Mutations in a nanobody designed against a Hymenobacter DUF4259 protein

The target was a DUF4259 domain-containing protein from Hymenobacter: MGTWGSGNFDSDDALDYLSDIANPLVEKLMEVVENPELADADEESNHCMAAVEILTMLSQYYSDTRLNPQFVADCRRTVLTQWDETIDELDPDPDYKVARRQVMEQSFDKLLAVVKHWQ

The starting binder was this nanobody, numbered sequentially along its chain: QVQLVESGGGLVQAGGSLRLSCAASGFTVSKNFMWWYRQAPGKEREWVAAIEANSDRTWYADSVKGRFTISRDNAKNTVYLQMNSLKPEDTAVYYCNVMVEQPGGILEDYWGQGTQVTVSA

Predicted complex (target, then binder):
Amino acid sequence: MGTWGSGNFDSDDALDYLSDIANPLVEKLMEVVENPELADADEESNHCMAAVEILTMLSQYYSDTRLNPQFVADCRRTVLTQWDETIDELDPDPDYKVARRQVMEQSFDKLLAVVKHWQ
Amino acid sequence: QVQLVESGGGLVQAGGSLRLSCAASGFTVSKNFMWWYRQAPGKEREWVAAIEANSDRTWYADSVKGRFTISRDNAKNTVYLQMNSLKPEDTAVYYCNVMVEQPGGILEDYWGQGTQVTVSA
Repeated sequence: MGTWGSGNFDSDDALDYLSDIANPLVEKLMEVVENPELADADEESNHCMAAVEILTMLSQYYSDTRLNPQFVADCRRTVLTQWDETIDELDPDPDYKVARRQVMEQSFDKLLAVVKHWQ
Repeated sequence: QVQLVESGGGLVQAGGSLRLSCAASGFTVSKNFMWWYRQAPGKEREWVAAIEANSDRTWYADSVKGRFTISRDNAKNTVYLQMNSLKPEDTAVYYCNVMVEQPGGILEDYWGQGTQVTVSA
């Protein structure tokens, strides 16, 4: 299995490289599920949400058995719960707090839709 | 408890339209991501459309984009699939689907029994 088209992702080499980029992002989310304090509502949760967004962008060419609907749901619950428990310590603008939570929810729901689609 | 009941399927000529309904009970449609899938004879079940939890954002498979519209009516706890410009290749059993988080954090997958759509040439 080497190359089957002229597209930038129509080769095993390109898909392997994509996996090297995606794997640390999946591992980060796995660590968060095991250690919820890694999703505190400051720098940590922002990194988690960036990882979610990047994995969603890569998903048309990348899949991973670890990135399944139950895992995404576990991540969603863990990150949102930890964020909810810690966000008010930052004394946030109420409008920002509401808007940010909606973006976080939407990002996870988009990833869930993508990985469910693989099924 | 969780139950999904599809209706609105039938026989229609190519170019025609149908609206499918998915009546839900045991959970709140607006608080859950909802999907439509379909399965043609001899083929694997394939995703068709999705509507996001807590918003009206929608997603479509490329094969139906621009022709199908998913929507919901929160007061009736019902999801719809408006199918326009139907083609013979849209012939399938259409299934409504939801994943609901249960106590203990377990995500459970629920399917309706399906409704048959047949598009004649």

All structures and outcomes were computed, not measured, with each effect inferred by comparing predicted interfaces.

The first trial, Arg57Gln + Ile106Val + Leu107Asp, reduced predicted binding, so the starting design remained the incumbent. The variant could not be placed reliably. In the binder's CDR3, Leu107 had rested against target Pro69, Gln70 and Ala73, while Ile106 only grazed Gln70. A carboxylate at 107 probably suited that largely nonpolar patch poorly, outweighing any relief from separating CDR2 Arg57's positive charge from target Lys110.

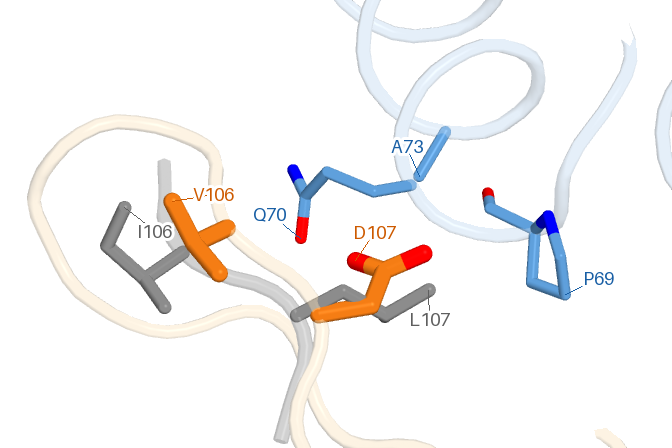
Leu107Asp and Ile106Val on the earlier pose near Pro69, Gln70 and Ala73, with old side chains gray, new ones orange and target residues blue. Only one of the repeated predictions is pictured each time, with dashes for its possible hydrogen bonds; a bond that most other predictions lack is treated as absent in the text.

Met99Tyr + Glu101Thr + Ile106Lys, all in CDR3, was predicted to destabilize the complex and gave no dependable pose. Binder Met99 had packed against target Pro69 and Lys116, and Glu101 had formed a salt bridge with target Arg77. Threonine cannot supply that charge, although the bulkier tyrosine or the added lysine may also have contributed.

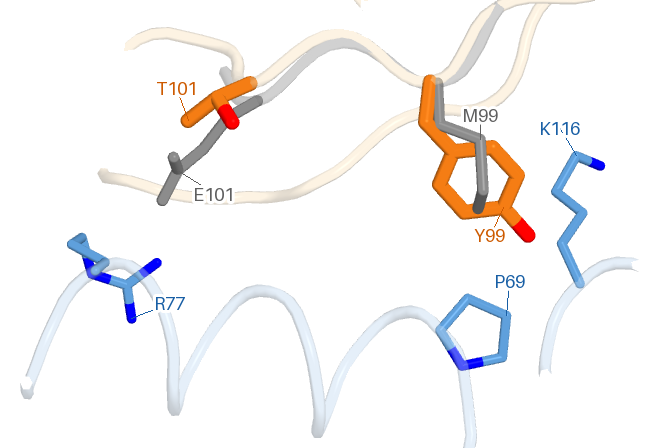
Met99Tyr and Glu101Thr on the earlier pose, with target Pro69, Arg77 and Lys116.

Leu107Gly was disfavored by the calculation, and the binding mode became uncertain. Besides its packing, binder Leu107 had made a backbone hydrogen bond to target Gln70. Glycine can still form such a bond, so the likely costs were lost nonpolar contact and a looser loop.

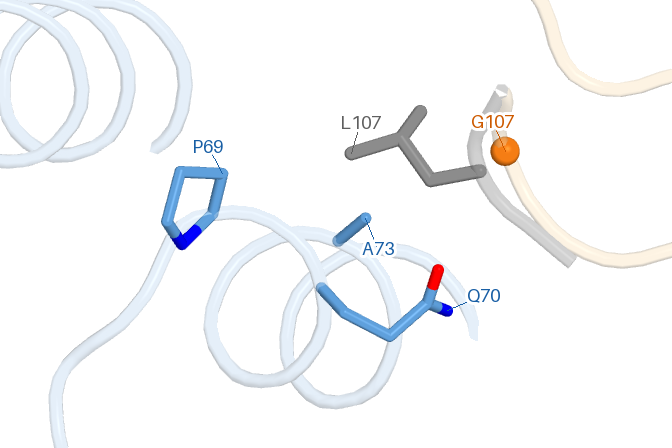
Leu107Gly on the earlier pose, with target Pro69, Gln70 and Ala73.

Asn32Tyr + Ala53Pro + Ile106Asn improved predicted binding and became the incumbent. The binder shifted, and its new Asn106 hydrogen-bonded to target Arg77, which isoleucine's side chain cannot do. Neither Tyr32 in CDR1 nor Pro53 in CDR2 touched the target consistently. Binder Trp35 and Trp59 gained contact with target His117, and Met99 moved from Pro69 to Leu112, while the Glu101 bridge to Arg77 and the Gly105 backbone bond to Gln70 were lost. No single mutation could be credited.

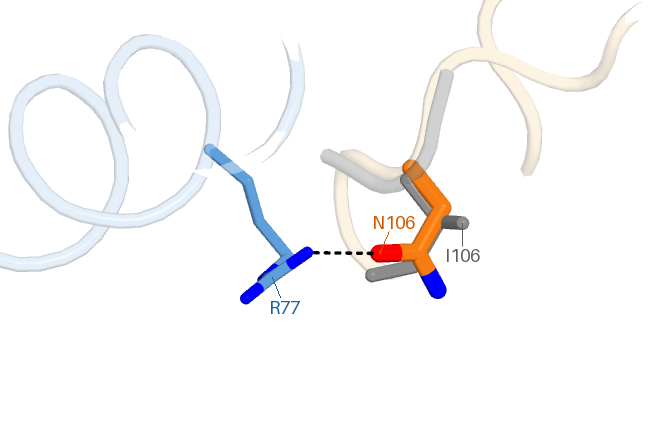
Ile106Asn and target Arg77, with the old binder laid onto the new pose.

Leu107Phe was predicted to impair binding, leaving no well-defined complex. In the shifted incumbent, binder Leu107 lay against target Ala73 and Arg76. Since both glycine and the larger, flat phenylalanine fared worse, this site seemed to select for shape as well as hydrophobicity.

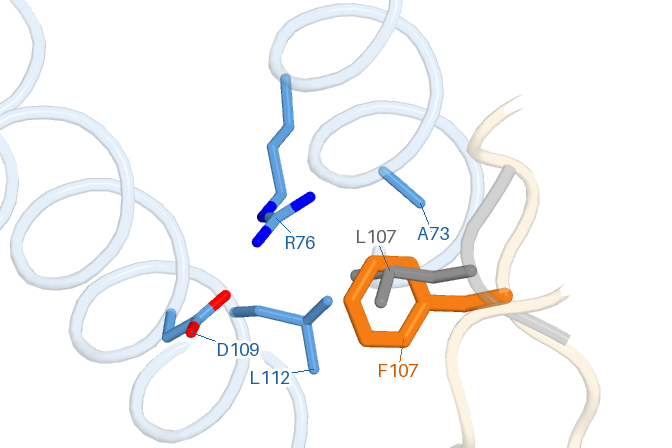
Leu107Phe with target Ala73, Arg76, Asp109 and Leu112.

Phe33Ala + Asn106Arg was predicted to be deleterious, and the model settled on no clear pose. Phe33 in the binder's CDR1 had covered target Asp109, Lys110 and Ala113, a surface perhaps too broad for alanine. Arginine at binder position 106 also put a positive charge where asparagine had bonded to target Arg77. Either could have been responsible.

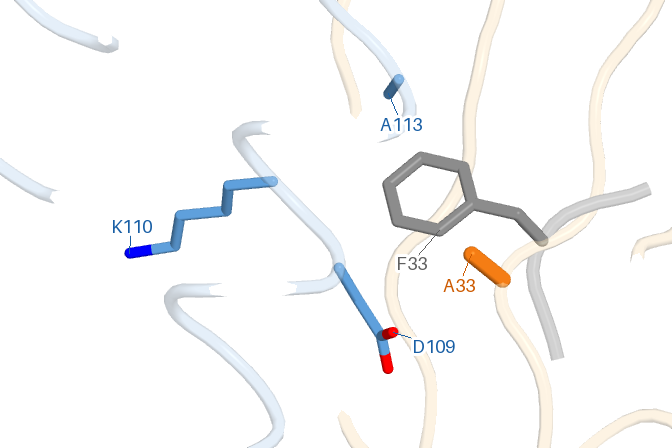
Phe33Ala with target Asp109, Lys110 and Ala113.

Phe33Leu was favored by the calculation and was carried forward. Binder Leu33 touched only target Ala113, but the pose moved again. Binder Trp59 packed against target Lys110, Met99 returned from Leu112 to Pro69, and Glu101 switched its salt bridge from Arg76 back to Arg77, as Asn106 lost its bond there. The smaller hydrophobe may have allowed its neighbors to seat better.

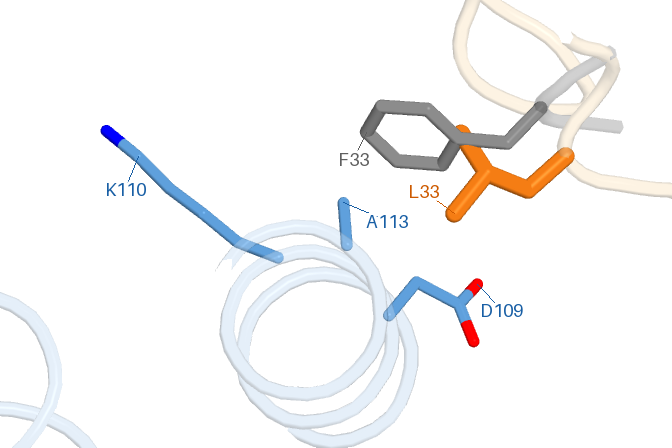
Phe33Leu with target Asp109, Lys110 and Ala113.

With Pro53Lys + Asn97Asp, predicted binding was reduced. In the binder's CDR3, Asp97 replaced asparagine's hydrogen bond to target Lys116 with a salt bridge. However, Lys53 gave up the packing that proline had by then acquired on target Asp109 and approached the like-charged Arg76, while binder Glu52 drew near that same Asp109. These repulsions, or the cost of desolvating Asp97, may have outweighed the new ion pair.

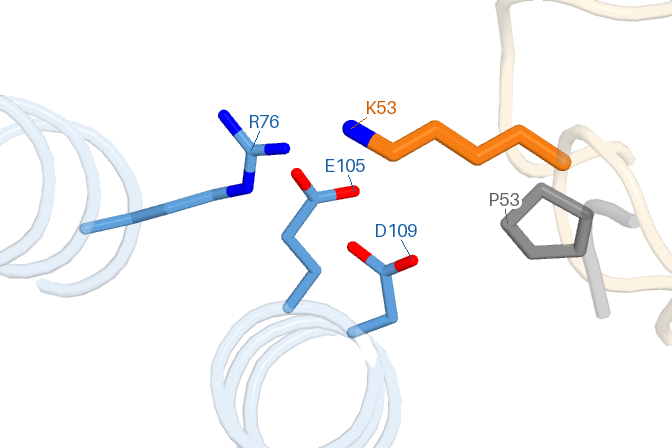
Pro53Lys with target Arg76, Glu105 and Asp109.

Leu33Asp + Arg57Ile + Leu107Pro was predicted to impair binding severely, and no credible pose emerged. Binder Arg57 had no stable contact to lose. Aspartate at 33, though, put a charge where leucine had met target Ala113, and proline at 107, lacking an amide hydrogen, could have disturbed the backbone pairing with target Gln70.

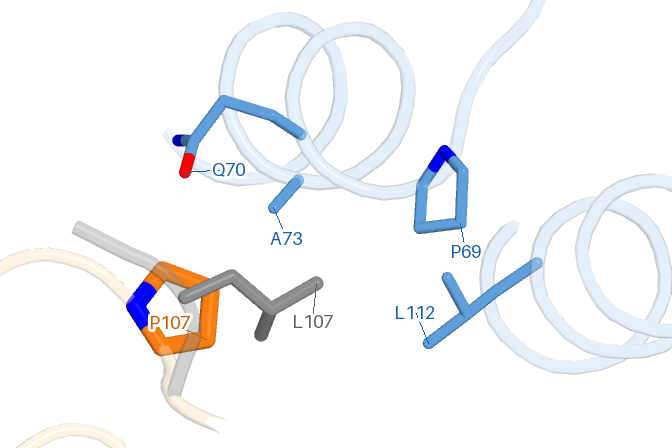
Leu107Pro on the earlier pose, with target Pro69, Gln70, Ala73 and Leu112.

Asn97Gly was strongly disfavored by the calculation, which could no longer position the binder with confidence. Glycine removed the amide that had hydrogen-bonded to target Lys116. So large an effect from one mutation suggested that this asparagine anchored the lysine, supported the base of CDR3, or both.

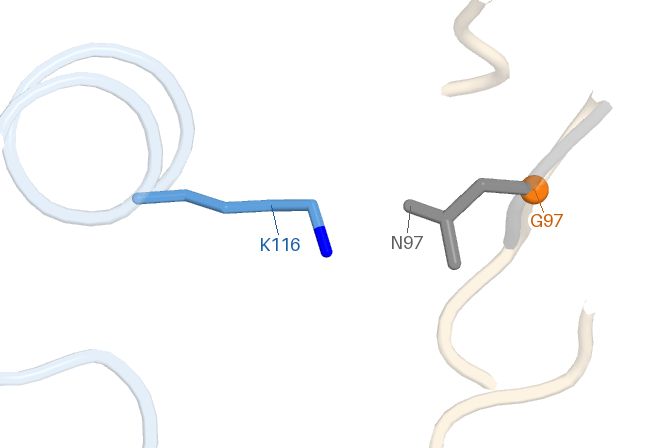
Asn97Gly on the earlier pose, with target Lys116.

Leu33Val + Arg57Tyr greatly improved predicted binding and gave a new incumbent. Binder Val33 contacted target Asp109 as well as Ala113. Tyr57 packed against target Gln106 and Lys110, where arginine had made no lasting contact; an aromatic ring can lie along a lysine's aliphatic stem without repelling its charge. Binder Trp35 gained packing on target Leu112 and traded its hydrogen bond to His117 for one to the Ala113 backbone, and Glu52 bonded to target Gln106. The contributions of the two mutations were not separated.

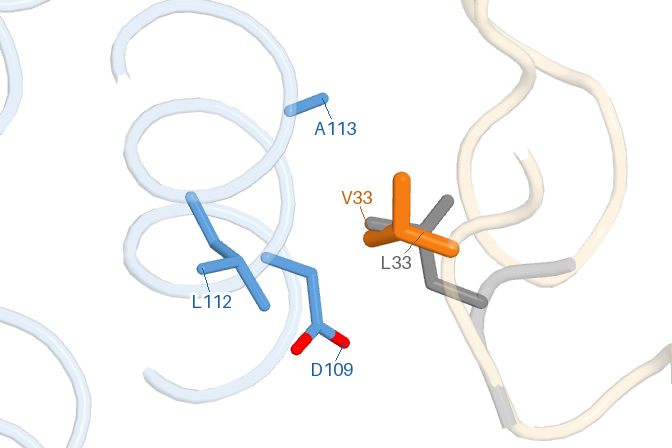
Leu33Val with target Asp109, Leu112 and Ala113.

Gly105Met + Leu107Gln + Asp109Val was predicted to destabilize the complex markedly, with no trustworthy pose. These CDR3 mutations removed the salt bridge from the binder's own Asp109 to target Lys116, made position 107 polar, and added bulk at a glycine whose backbone had bonded to target Gln70. Any of these could have loosened the loop's hold.

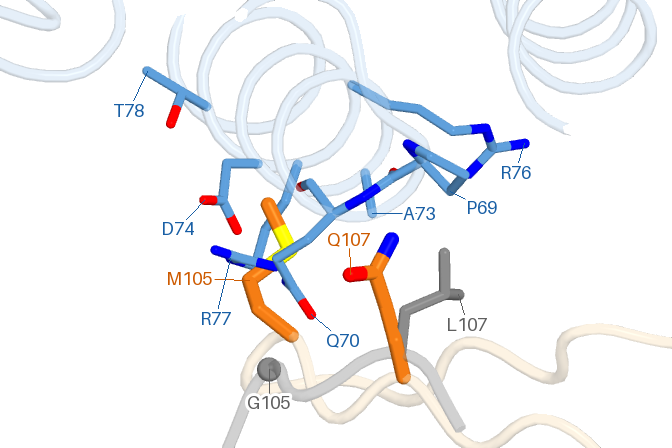
Leu107Gln and Gly105Met on the earlier pose, with target residues including Pro69, Gln70, Ala73 and Arg77.

Met99Phe sharply reduced predicted binding and left the complex ill-defined. Binder Met99 had fitted against target Pro69 and Lys116. Its flexible, unbranched chain could probably adapt to a space that a rigid ring could not, consistent with the earlier variant containing tyrosine here.

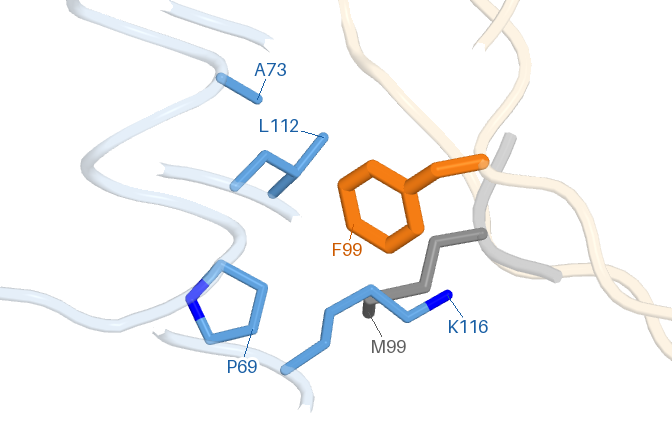
Met99Phe with target Pro69, Ala73, Leu112 and Lys116.

Trp59Tyr + Asn97Leu was predicted to be highly deleterious. In the binder's CDR2, Trp59 had spanned target Lys110, Ala113 and Val114, whereas the smaller tyrosine reached only Ala113. Leu97 packed against target Lys116 but could not hydrogen-bond to it. Binder Glu52 and Asp56 also lost their bonds to target Gln106. Both reduced coverage and lost polar pairing plausibly mattered.

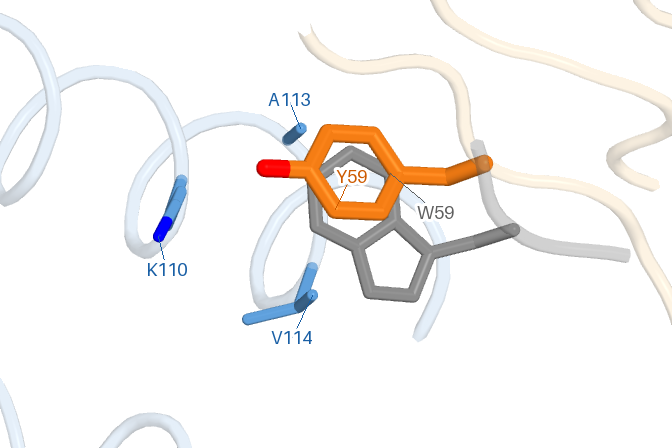
Trp59Tyr with target Lys110, Ala113 and Val114.

The calculation heavily disfavored Tyr57Thr + Glu101Ala and found no convincing pose. Threonine was probably too short to replace the binder's ring against target Gln106 and Lys110, and alanine could not form the salt bridge to target Arg77. Their separate costs remained unknown.

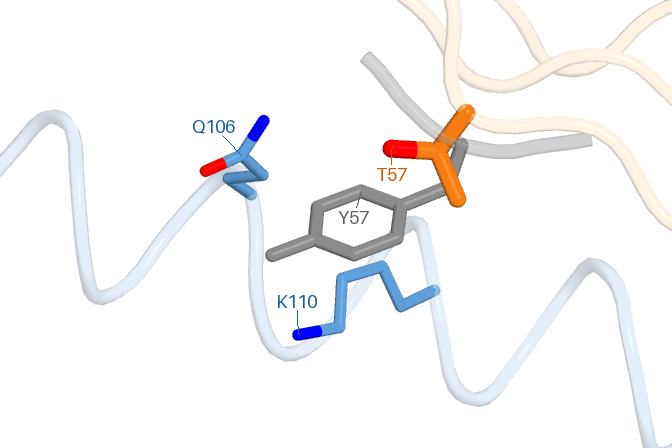
Tyr57Thr on the earlier pose, with target Gln106 and Lys110.

Trp35Glu + Leu107Glu greatly impaired predicted binding, and the binder's placement was unresolved. Its CDR1 Trp35 had packed against target Leu112, Ala113 and Lys116 while bonding to the Ala113 backbone, and Leu107 had covered Pro69, Gln70 and Ala73. Carboxylates are costly to bury and were probably poor substitutes at both sites.

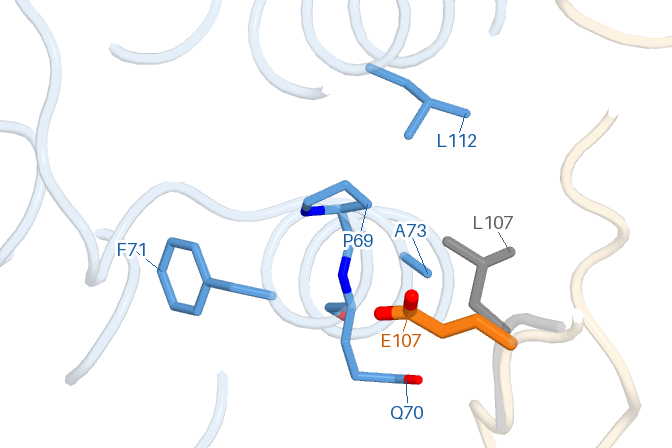
Leu107Glu on the earlier pose, with target Pro69, Gln70, Phe71, Ala73 and Leu112.

The best design carried Asn32Tyr + Phe33Val + Ala53Pro + Arg57Tyr + Ile106Asn. Its interface was modelled with confidence, and its predicted binding was much improved over the start.

Its sequence was: QVQLVESGGGLVQAGGSLRLSCAASGFTVSKYVMWWYRQAPGKEREWVAAIEPNSDYTWYADSVKGRFTISRDNAKNTVYLQMNSLKPEDTAVYYCNVMVEQPGGNLEDYWGQGTQVTVSA

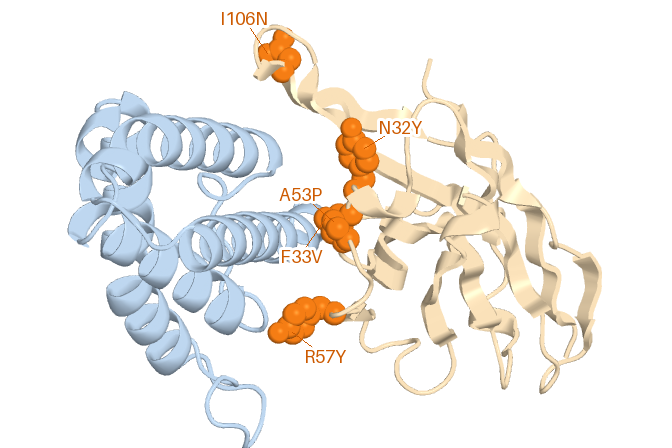
The final complex, with the target pale blue, the binder pale orange and side chains that differ from the start as orange spheres.

Along the target's helical surface from Gln106 to His117, the predictions favored a compact hydrophobe, valine or leucine, at binder position 33 against Ala113, surrounded by aromatic residues. These were Trp35 on Leu112, Ala113 and Lys116, Trp59 on Lys110, Ala113 and Val114, and Tyr57 on Gln106 and Lys110, with the untested framework residue Trp47 on His117. Target Lys116 was best served by the polar partners Asn97 and Asp109 of the binder, together with flexible Met99. On the helix bearing target Pro69, Gln70, Ala73 and Arg77, the preferred designs kept binder Leu107 for packing, the Gly105 and Leu107 backbones for hydrogen bonds to Gln70, and Glu101 opposite Arg77.

The predictions disfavored every tested replacement of binder Leu107 or Asn97 and aromatic rings at 99. Variants that put charge on nonpolar contacts, brought like charges together or removed the salt bridges also fared worse, although those lessons came from combined mutations and were less certain.